The target is translation initiation factor IF-3 from Bacillota, possibly a single domain of it.

Target sequence: MFTRRFFCGGVIIKELLINEEIRAKDVRLIDAEGNQIGVVPISRALEMANEKKLDLVNISPNANPPVCKILDYGKYRYDSLKKEKESRKNKKL

Starting binder: SEERRMILRGIVDLMEETVNELEREARRKGRGIELVESARELYRRVKRMIENGDAIEEIKEVMYSFALLTIKEREDLAIKIFILTNYL

All structures and binding outcomes here are computed predictions, and none comes from an experiment.

## Round 1: N86L

Q: N86, in the binder's fourth helix, hydrogen bonds to the target's S60 and I59 backbone, lies against P61, and bonds through its own backbone to N62. Is predicted binding worse or better with N86L?

A: Much worse. No reliable bound arrangement emerges. Leucine is about the size of asparagine, but its side chain cannot hydrogen bond, which probably leaves polar target groups without partners. The starting binder remains the working design.

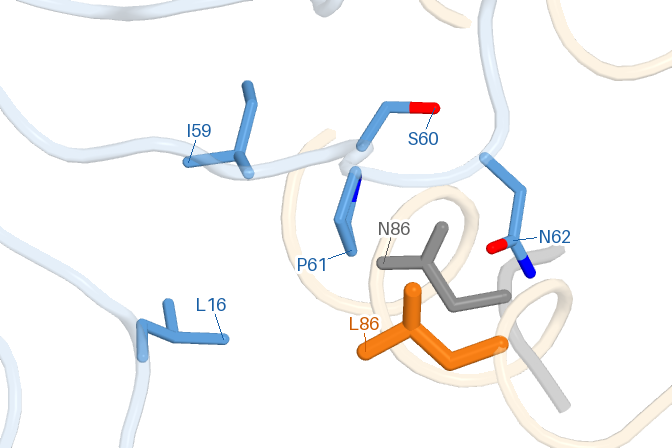
N86L beside target I59, S60, P61 and N62, with the old side chain in gray, the new one in orange and target residues in blue. Throughout, dashed lines are the polar contacts of just the one model drawn; the discussion ignores those that don't recur across predictions.

## Round 2: I79F+N86M

Q: Binder I79, also in the fourth helix, rests against target I59 and Y76, while N86 bonds to I59 and S60. Could you tell me whether I79F+N86M loses or gains predicted affinity?

A: It loses a great deal, and the binder cannot be placed with confidence. Methionine, like leucine, gives up the side-chain hydrogen bonds at 86. Phenylalanine might also crowd position 79, but the two effects cannot be separated. Neither mutation is kept.

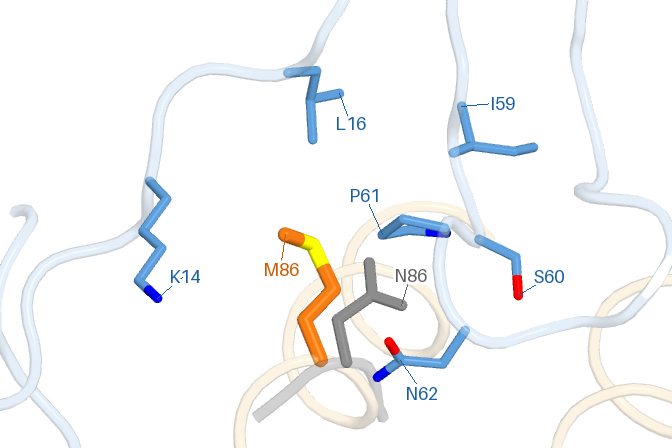
N86M with target I59, S60, P61 and N62.

## Round 3: E3K

Q: Consider E3K, which reverses the charge of a first-helix residue with no lasting target contact. Does it raise, lower or preserve modelled binding?

A: It roughly preserves it. The binder shifts and its I83 meets target I13, but K3 finds no regular partner, so the charge here seems to matter little. E3 stays.

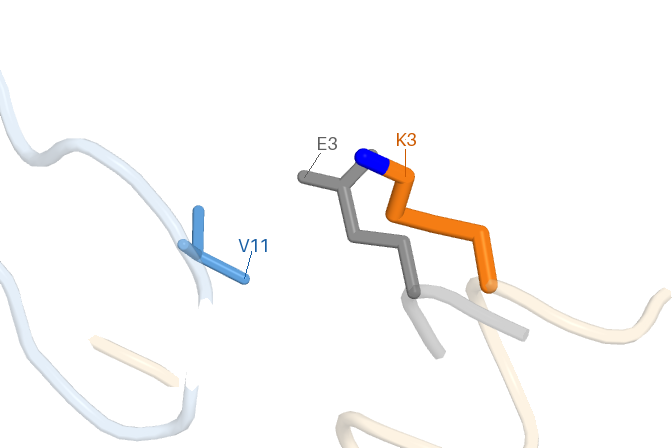
E3K with target V11.

## Round 4: I79D

Q: Binder I79 sits against target I59, on a strand, and Y76, on a helix. Is I79D favourable or unfavourable for predicted binding?

A: Strongly unfavourable, with no trustworthy complex. Aspartate probably both removes nonpolar contact and puts a charge where shedding water is costly. I79 is retained.

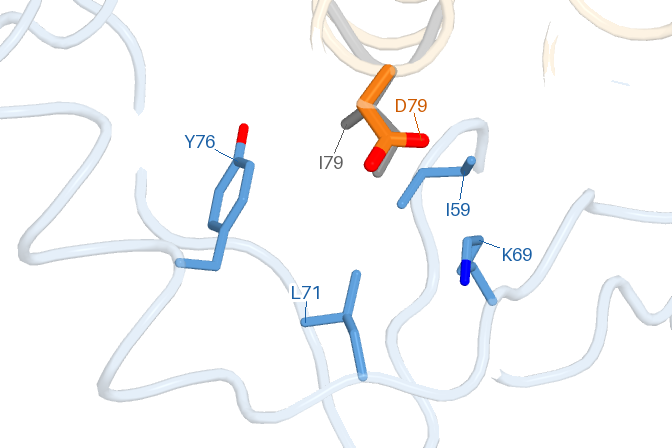
I79D laid onto the working design's pose, with target I59, K69, L71 and Y76.

## Round 5: N86D

Q: Binder N86 hydrogen bonds along the target's I59 to N62 stretch, where a strand runs into a loop. What would you expect from N86D?

A: Expect stronger binding, probably. D86 lies against target S60, P61 and N62, and hydrogen bonds to N62 and to the backbone of both N62 and A63. Binder I83 also picks up target K14. A short carboxylate is well suited to accepting bonds from a loop's backbone NH groups, which may explain the gain. N86D enters the working design.

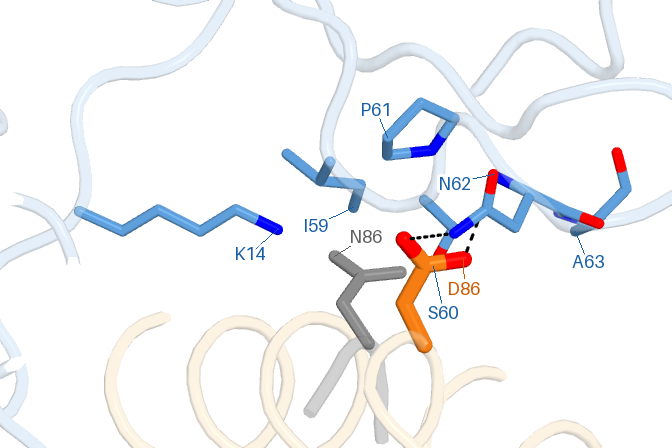
N86D with target I59, S60, P61, N62 and A63.

## Round 6: E3Y+Y64S

Q: Binder E3 has no regular partner, and Y64, in the third helix, now only grazes target S60 and A63. I'm worried E3Y+Y64S might wreck binding. Should I be?

A: Yes, to a degree: binding is predicted to worsen. Neither new residue holds a target contact, and binder I83 loses target K14. Removing the ring at 64 is a plausible cause, since position 3 tolerated lysine, but neither mutation is tried alone. Both are dropped.

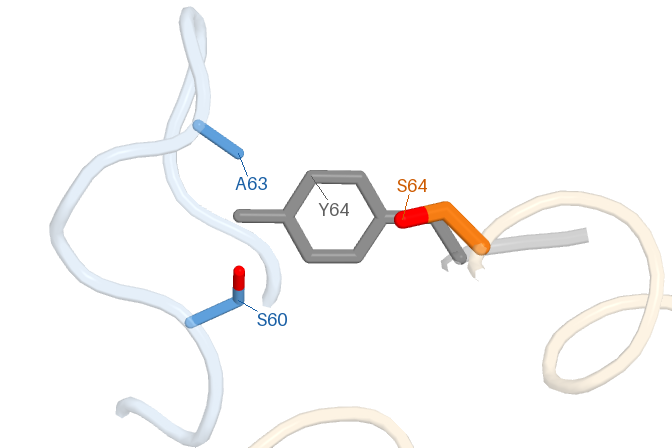
Y64S with target S60 and A63.

## Round 7: A55S

Q: A55 lies in a binder loop and makes no persistent contact with the target. Is predicted binding worse or better with A55S?

A: Neither; it is essentially unchanged. A hydrogen bond appears between binder Y87 and target K14, but S55 itself stays clear of the target. So small a change away from the interface probably has little to act on. A55 stays.

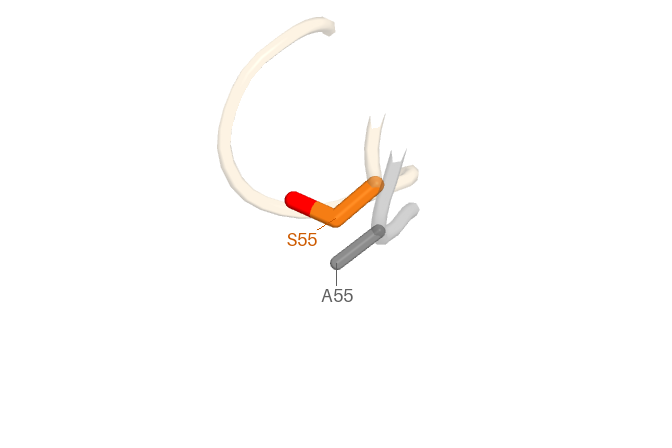
A55S, with no target residue near enough to be drawn.

## Round 8: D86K

Q: Binder D86 nestles against target S60, P61 and N62 and bonds to the N62 and A63 backbone. Would you tell me whether the D86K variant loses or gains affinity relative to the working design?

A: It is predicted to lose heavily, and no convincing bound position is found. Lysine is long and positive, and its amine donates hydrogen bonds where this loop seems to need an acceptor. D86 is retained.

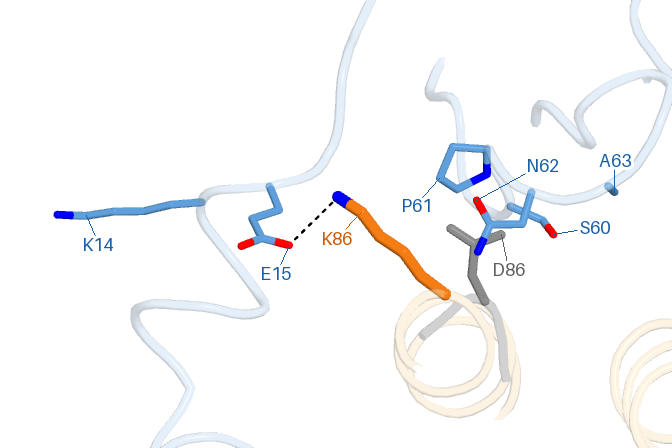
D86K with target S60, P61, N62 and A63.

## Round 9: F82Y+L84E

Q: In the binder's fourth helix, F82 covers the target's strand residues I30, I59 and V67, and L84 leans on F7 in a target loop. Consider F82Y+L84E. Does it raise, lower or preserve computed binding?

A: It lowers it. Y82 trades target I30 for S60, and E84 trades F7 for salt bridges with target R4 and K14. Binder E17 pairs with target K83 and binder I83 reaches I59, but L68 loses I30, and D86 loses P61 and its bond to A63.

Exposed salt bridges compete with water and may not repay those losses. This round alone cannot say which mutation is responsible, and both are discarded.

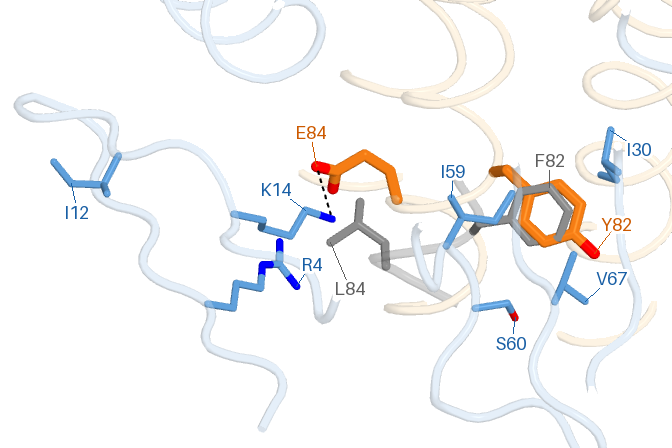
F82Y+L84E with target R4, K14, I30, I59, S60 and V67.

## Round 10: F82M

Q: The ring of binder F82 spans target I30, I59 and V67. State whether F82M is favourable or unfavourable for binding.

A: Unfavourable, by prediction. M82 keeps I30 and I59 but misses V67, while binder L84 loses target F7 and D86 loses P61. A thin, flexible chain probably covers this nonpolar patch less well than a broad ring. F82 stays.

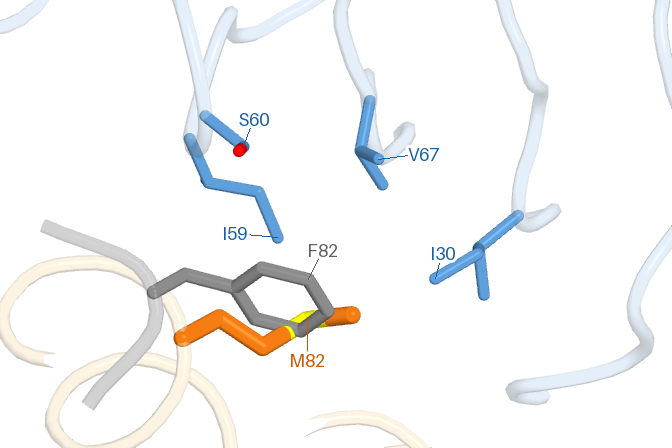
F82M with target I30, I59, S60 and V67.

## Round 11: F82N

Q: What would you expect if binder F82, lying on target I30, I59 and V67, took the mutation F82N?

A: Expect much weaker binding, most likely. The modelling settles on no dependable complex. Asparagine is small and polar, so it presumably neither covers these hydrocarbon side chains nor finds hydrogen bonds among them. The mutation is set aside.

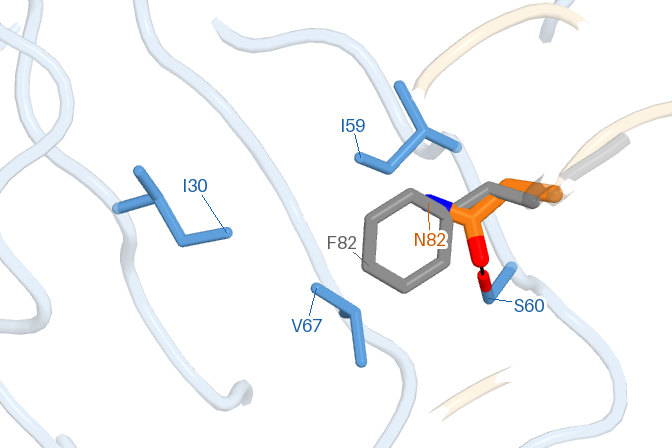
F82N with target I30, I59, S60 and V67.

## Round 12: F82Y

Q: F82Y, on its own, adds a hydroxyl to the binder ring that touches target I30, I59 and V67. Should I worry that it might wreck binding?

A: No, it seems to leave predicted binding about where it was. The binder shifts, and Y82 contacts I59, S60 and V67. Binder E17, I79 and I83 gain target K83, L71 and I59, respectively, while I83 loses K14 and D86 loses P61 and its A63 bond.

An aromatic ring appears to be what matters at 82. The result also points to L84E as the likely cost in round 9, at least alongside Y82. With no clear gain, F82 stays.

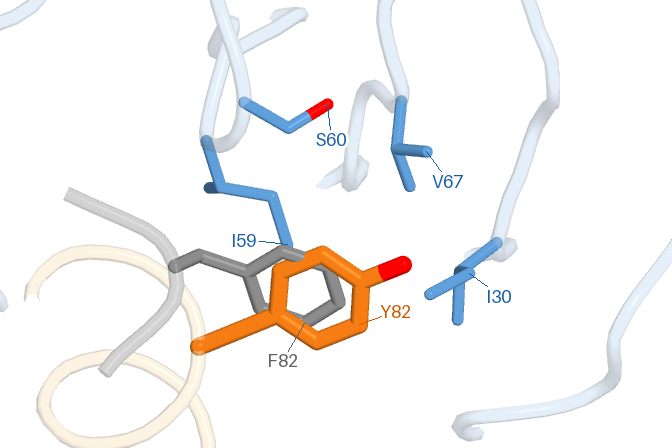
F82Y with target I30, I59, S60 and V67.

## Round 13: I71D

Q: I71, in the binder's third helix, presses against target I30 and K69. Is modelled binding worse or better with I71D?

A: Far worse, and the binder's placement becomes uncertain. A nearby lysine might seem to invite an acid, but isoleucine probably uses the hydrocarbon stem of K69, along with I30. Aspartate would put a charge on that nonpolar surface. I71 is kept.

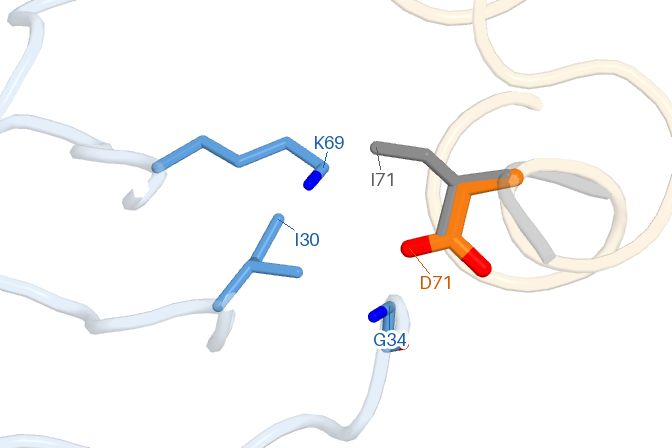
I71D laid onto the working design's pose, with target I30, G34 and K69.

## Round 14: L68Y

Q: Binder L68, a turn earlier in the same helix, touches target I30 and Q36. Can you tell me whether L68Y loses or gains affinity against the working design?

A: It gains predicted affinity. Y68 touches the same two residues, and binder D86 loses target P61, so the contacts do not explain the improvement. Perhaps the larger ring covers I30 and Q36 more fully. L68Y joins N86D in the working design.

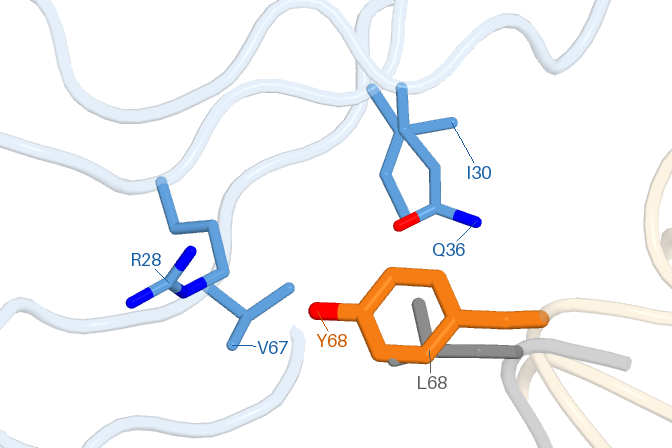
L68Y with target R28, I30, Q36 and V67.

## Round 15: Y68I

Q: Binder Y68 now rests on target I30 and Q36. Consider Y68I. Does it raise, lower or preserve predicted binding?

A: It lowers it sharply. I68 keeps Q36 but loses I30. Leucine and tyrosine both reach I30, so shape seems to count as well as hydrophobicity. Isoleucine branches close to the backbone, which may spoil the fit, and it is less comfortable in a helix than leucine. Y68 stays.

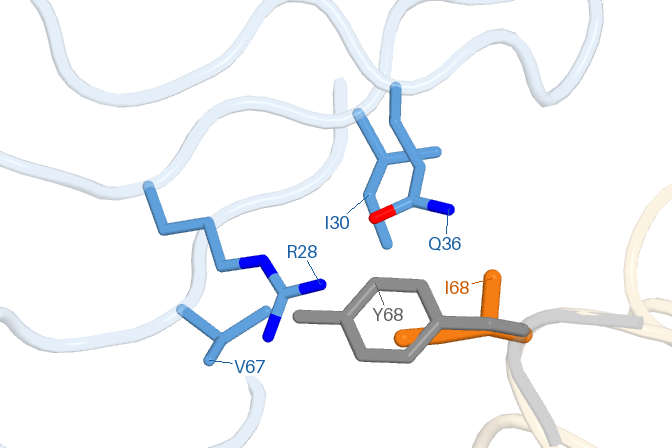
Y68I with target R28, I30, Q36 and V67.

## Round 16: M6A+Y87N

Q: M6, in the binder's first helix, contacts target F6, while Y87, at the end of the fourth, has no consistent partner. Is M6A+Y87N favourable or unfavourable for binding?

A: Favourable, according to the prediction. A6 has no lasting contact and N87 only brushes target N62. The binder backbone gains hydrogen bonds from F82 to target S60 and from D86 to N62, although D86 loses a bond to S60.

Smaller side chains may let the fourth helix settle more snugly, but neither mutation can be credited individually. Both are carried forward.

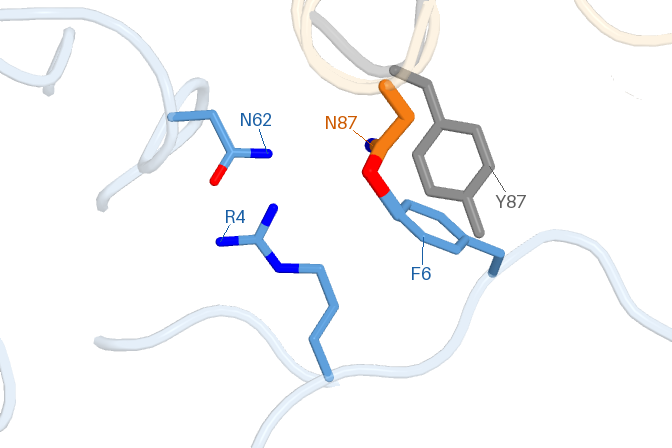
Y87N with target R4, F6 and N62.

## Round 17: D76E

Q: D76, near the start of the binder's fourth helix, forms a salt bridge with K83 on a target helix. What would you expect from D76E?

A: Expect roughly unchanged binding. E76 keeps the salt bridge and lies against K83, but also approaches the negative charge of target D79. The extra contact and the repulsion may cancel. D76 stays.

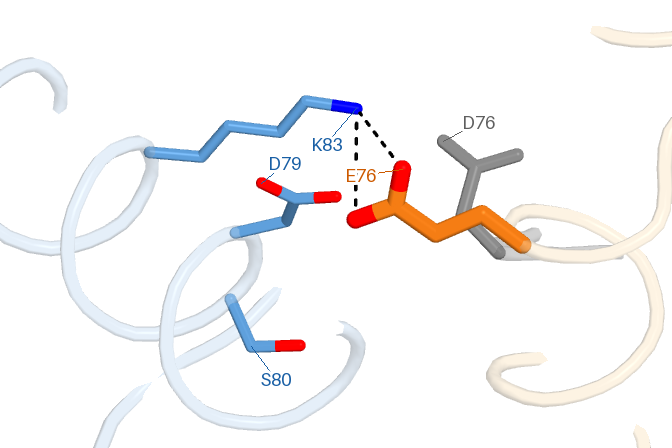
D76E with target D79, S80 and K83.

## Round 18: D86W

Q: Binder D86 fits against target S60 and N62 and hydrogen bonds to N62 and A63. I'm worried D86W might wreck binding. Should I be?

A: Yes, binding is predicted to worsen greatly, with no credible docked arrangement. Tryptophan is probably too bulky for this site, and it cannot accept hydrogen bonds as a carboxylate does. D86 is retained.

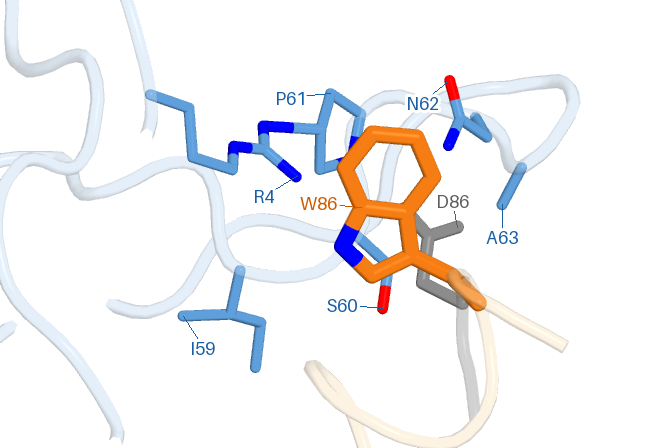
D86W laid onto the working design's pose, with target I59, S60, P61, N62 and A63.

## Round 19: I83T

Q: Binder I83, in the fourth helix, leans against L16 in a target loop. Is predicted binding worse or better with I83T?

A: Much worse; no well-defined complex is obtained. Threonine keeps the branched shape but is shorter and carries a hydroxyl, so it probably makes a poor partner for L16. I83 stays.

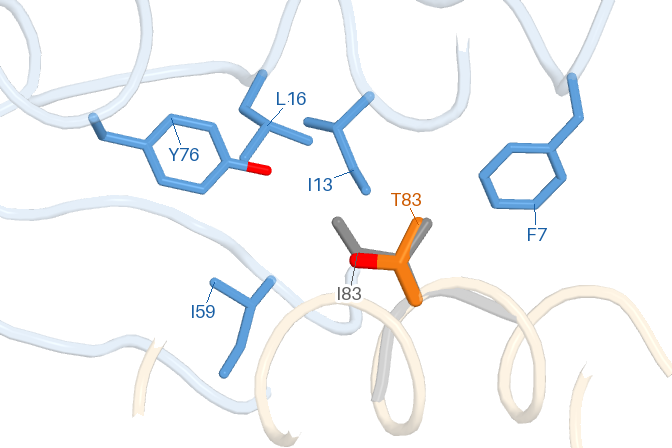
I83T with target F7, I13, L16, I59 and Y76.

## The design and its target

The best design is the one from round 16, carrying M6A+L68Y+N86D+Y87N. It is predicted to bind far better than the starting binder, and its interface is modelled with confidence.

Final binder: SEERRAILRGIVDLMEETVNELEREARRKGRGIELVESARELYRRVKRMIENGDAIEEIKEVMYSFAYLTIKEREDLAIKIFILTDNL

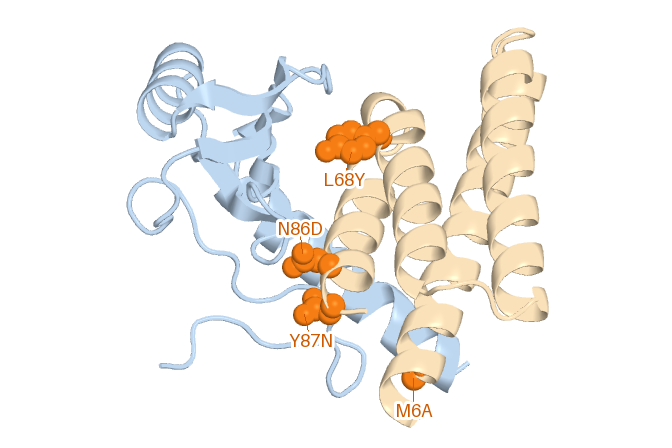
The whole final complex, with the target in pale blue, the binder in pale orange and the side chains that differ from the start as orange spheres.

The predictions favour a binder whose third and fourth helices cover the target's nonpolar strand surface around I30, I59 and V67. Binder position 82 does best with an aromatic ring, and position 68 with tyrosine, which reaches target I30 and Q36. Isoleucine suits binder positions 71, 79 and 83, against target I30 and K69, Y76, and L16, respectively. Leucine at 84, on target F7, also seems worth keeping.

At position 86, the predictions favour a short hydrogen-bond acceptor for the target's S60 to A63 stretch, with aspartate ahead of asparagine. Smaller residues at 6 and 87 are favoured as a pair. Around the edge, binder K72 bonds to target N35 and E75 pairs with K69, though neither is varied, and either acid at 76 serves target K83.

The predictions argue against aspartate at 71 or 79, asparagine or methionine at 82, threonine at 83, isoleucine at 68, and hydrophobic, bulky or positive side chains at 86. They also caution against trading a nonpolar contact for exposed salt bridges.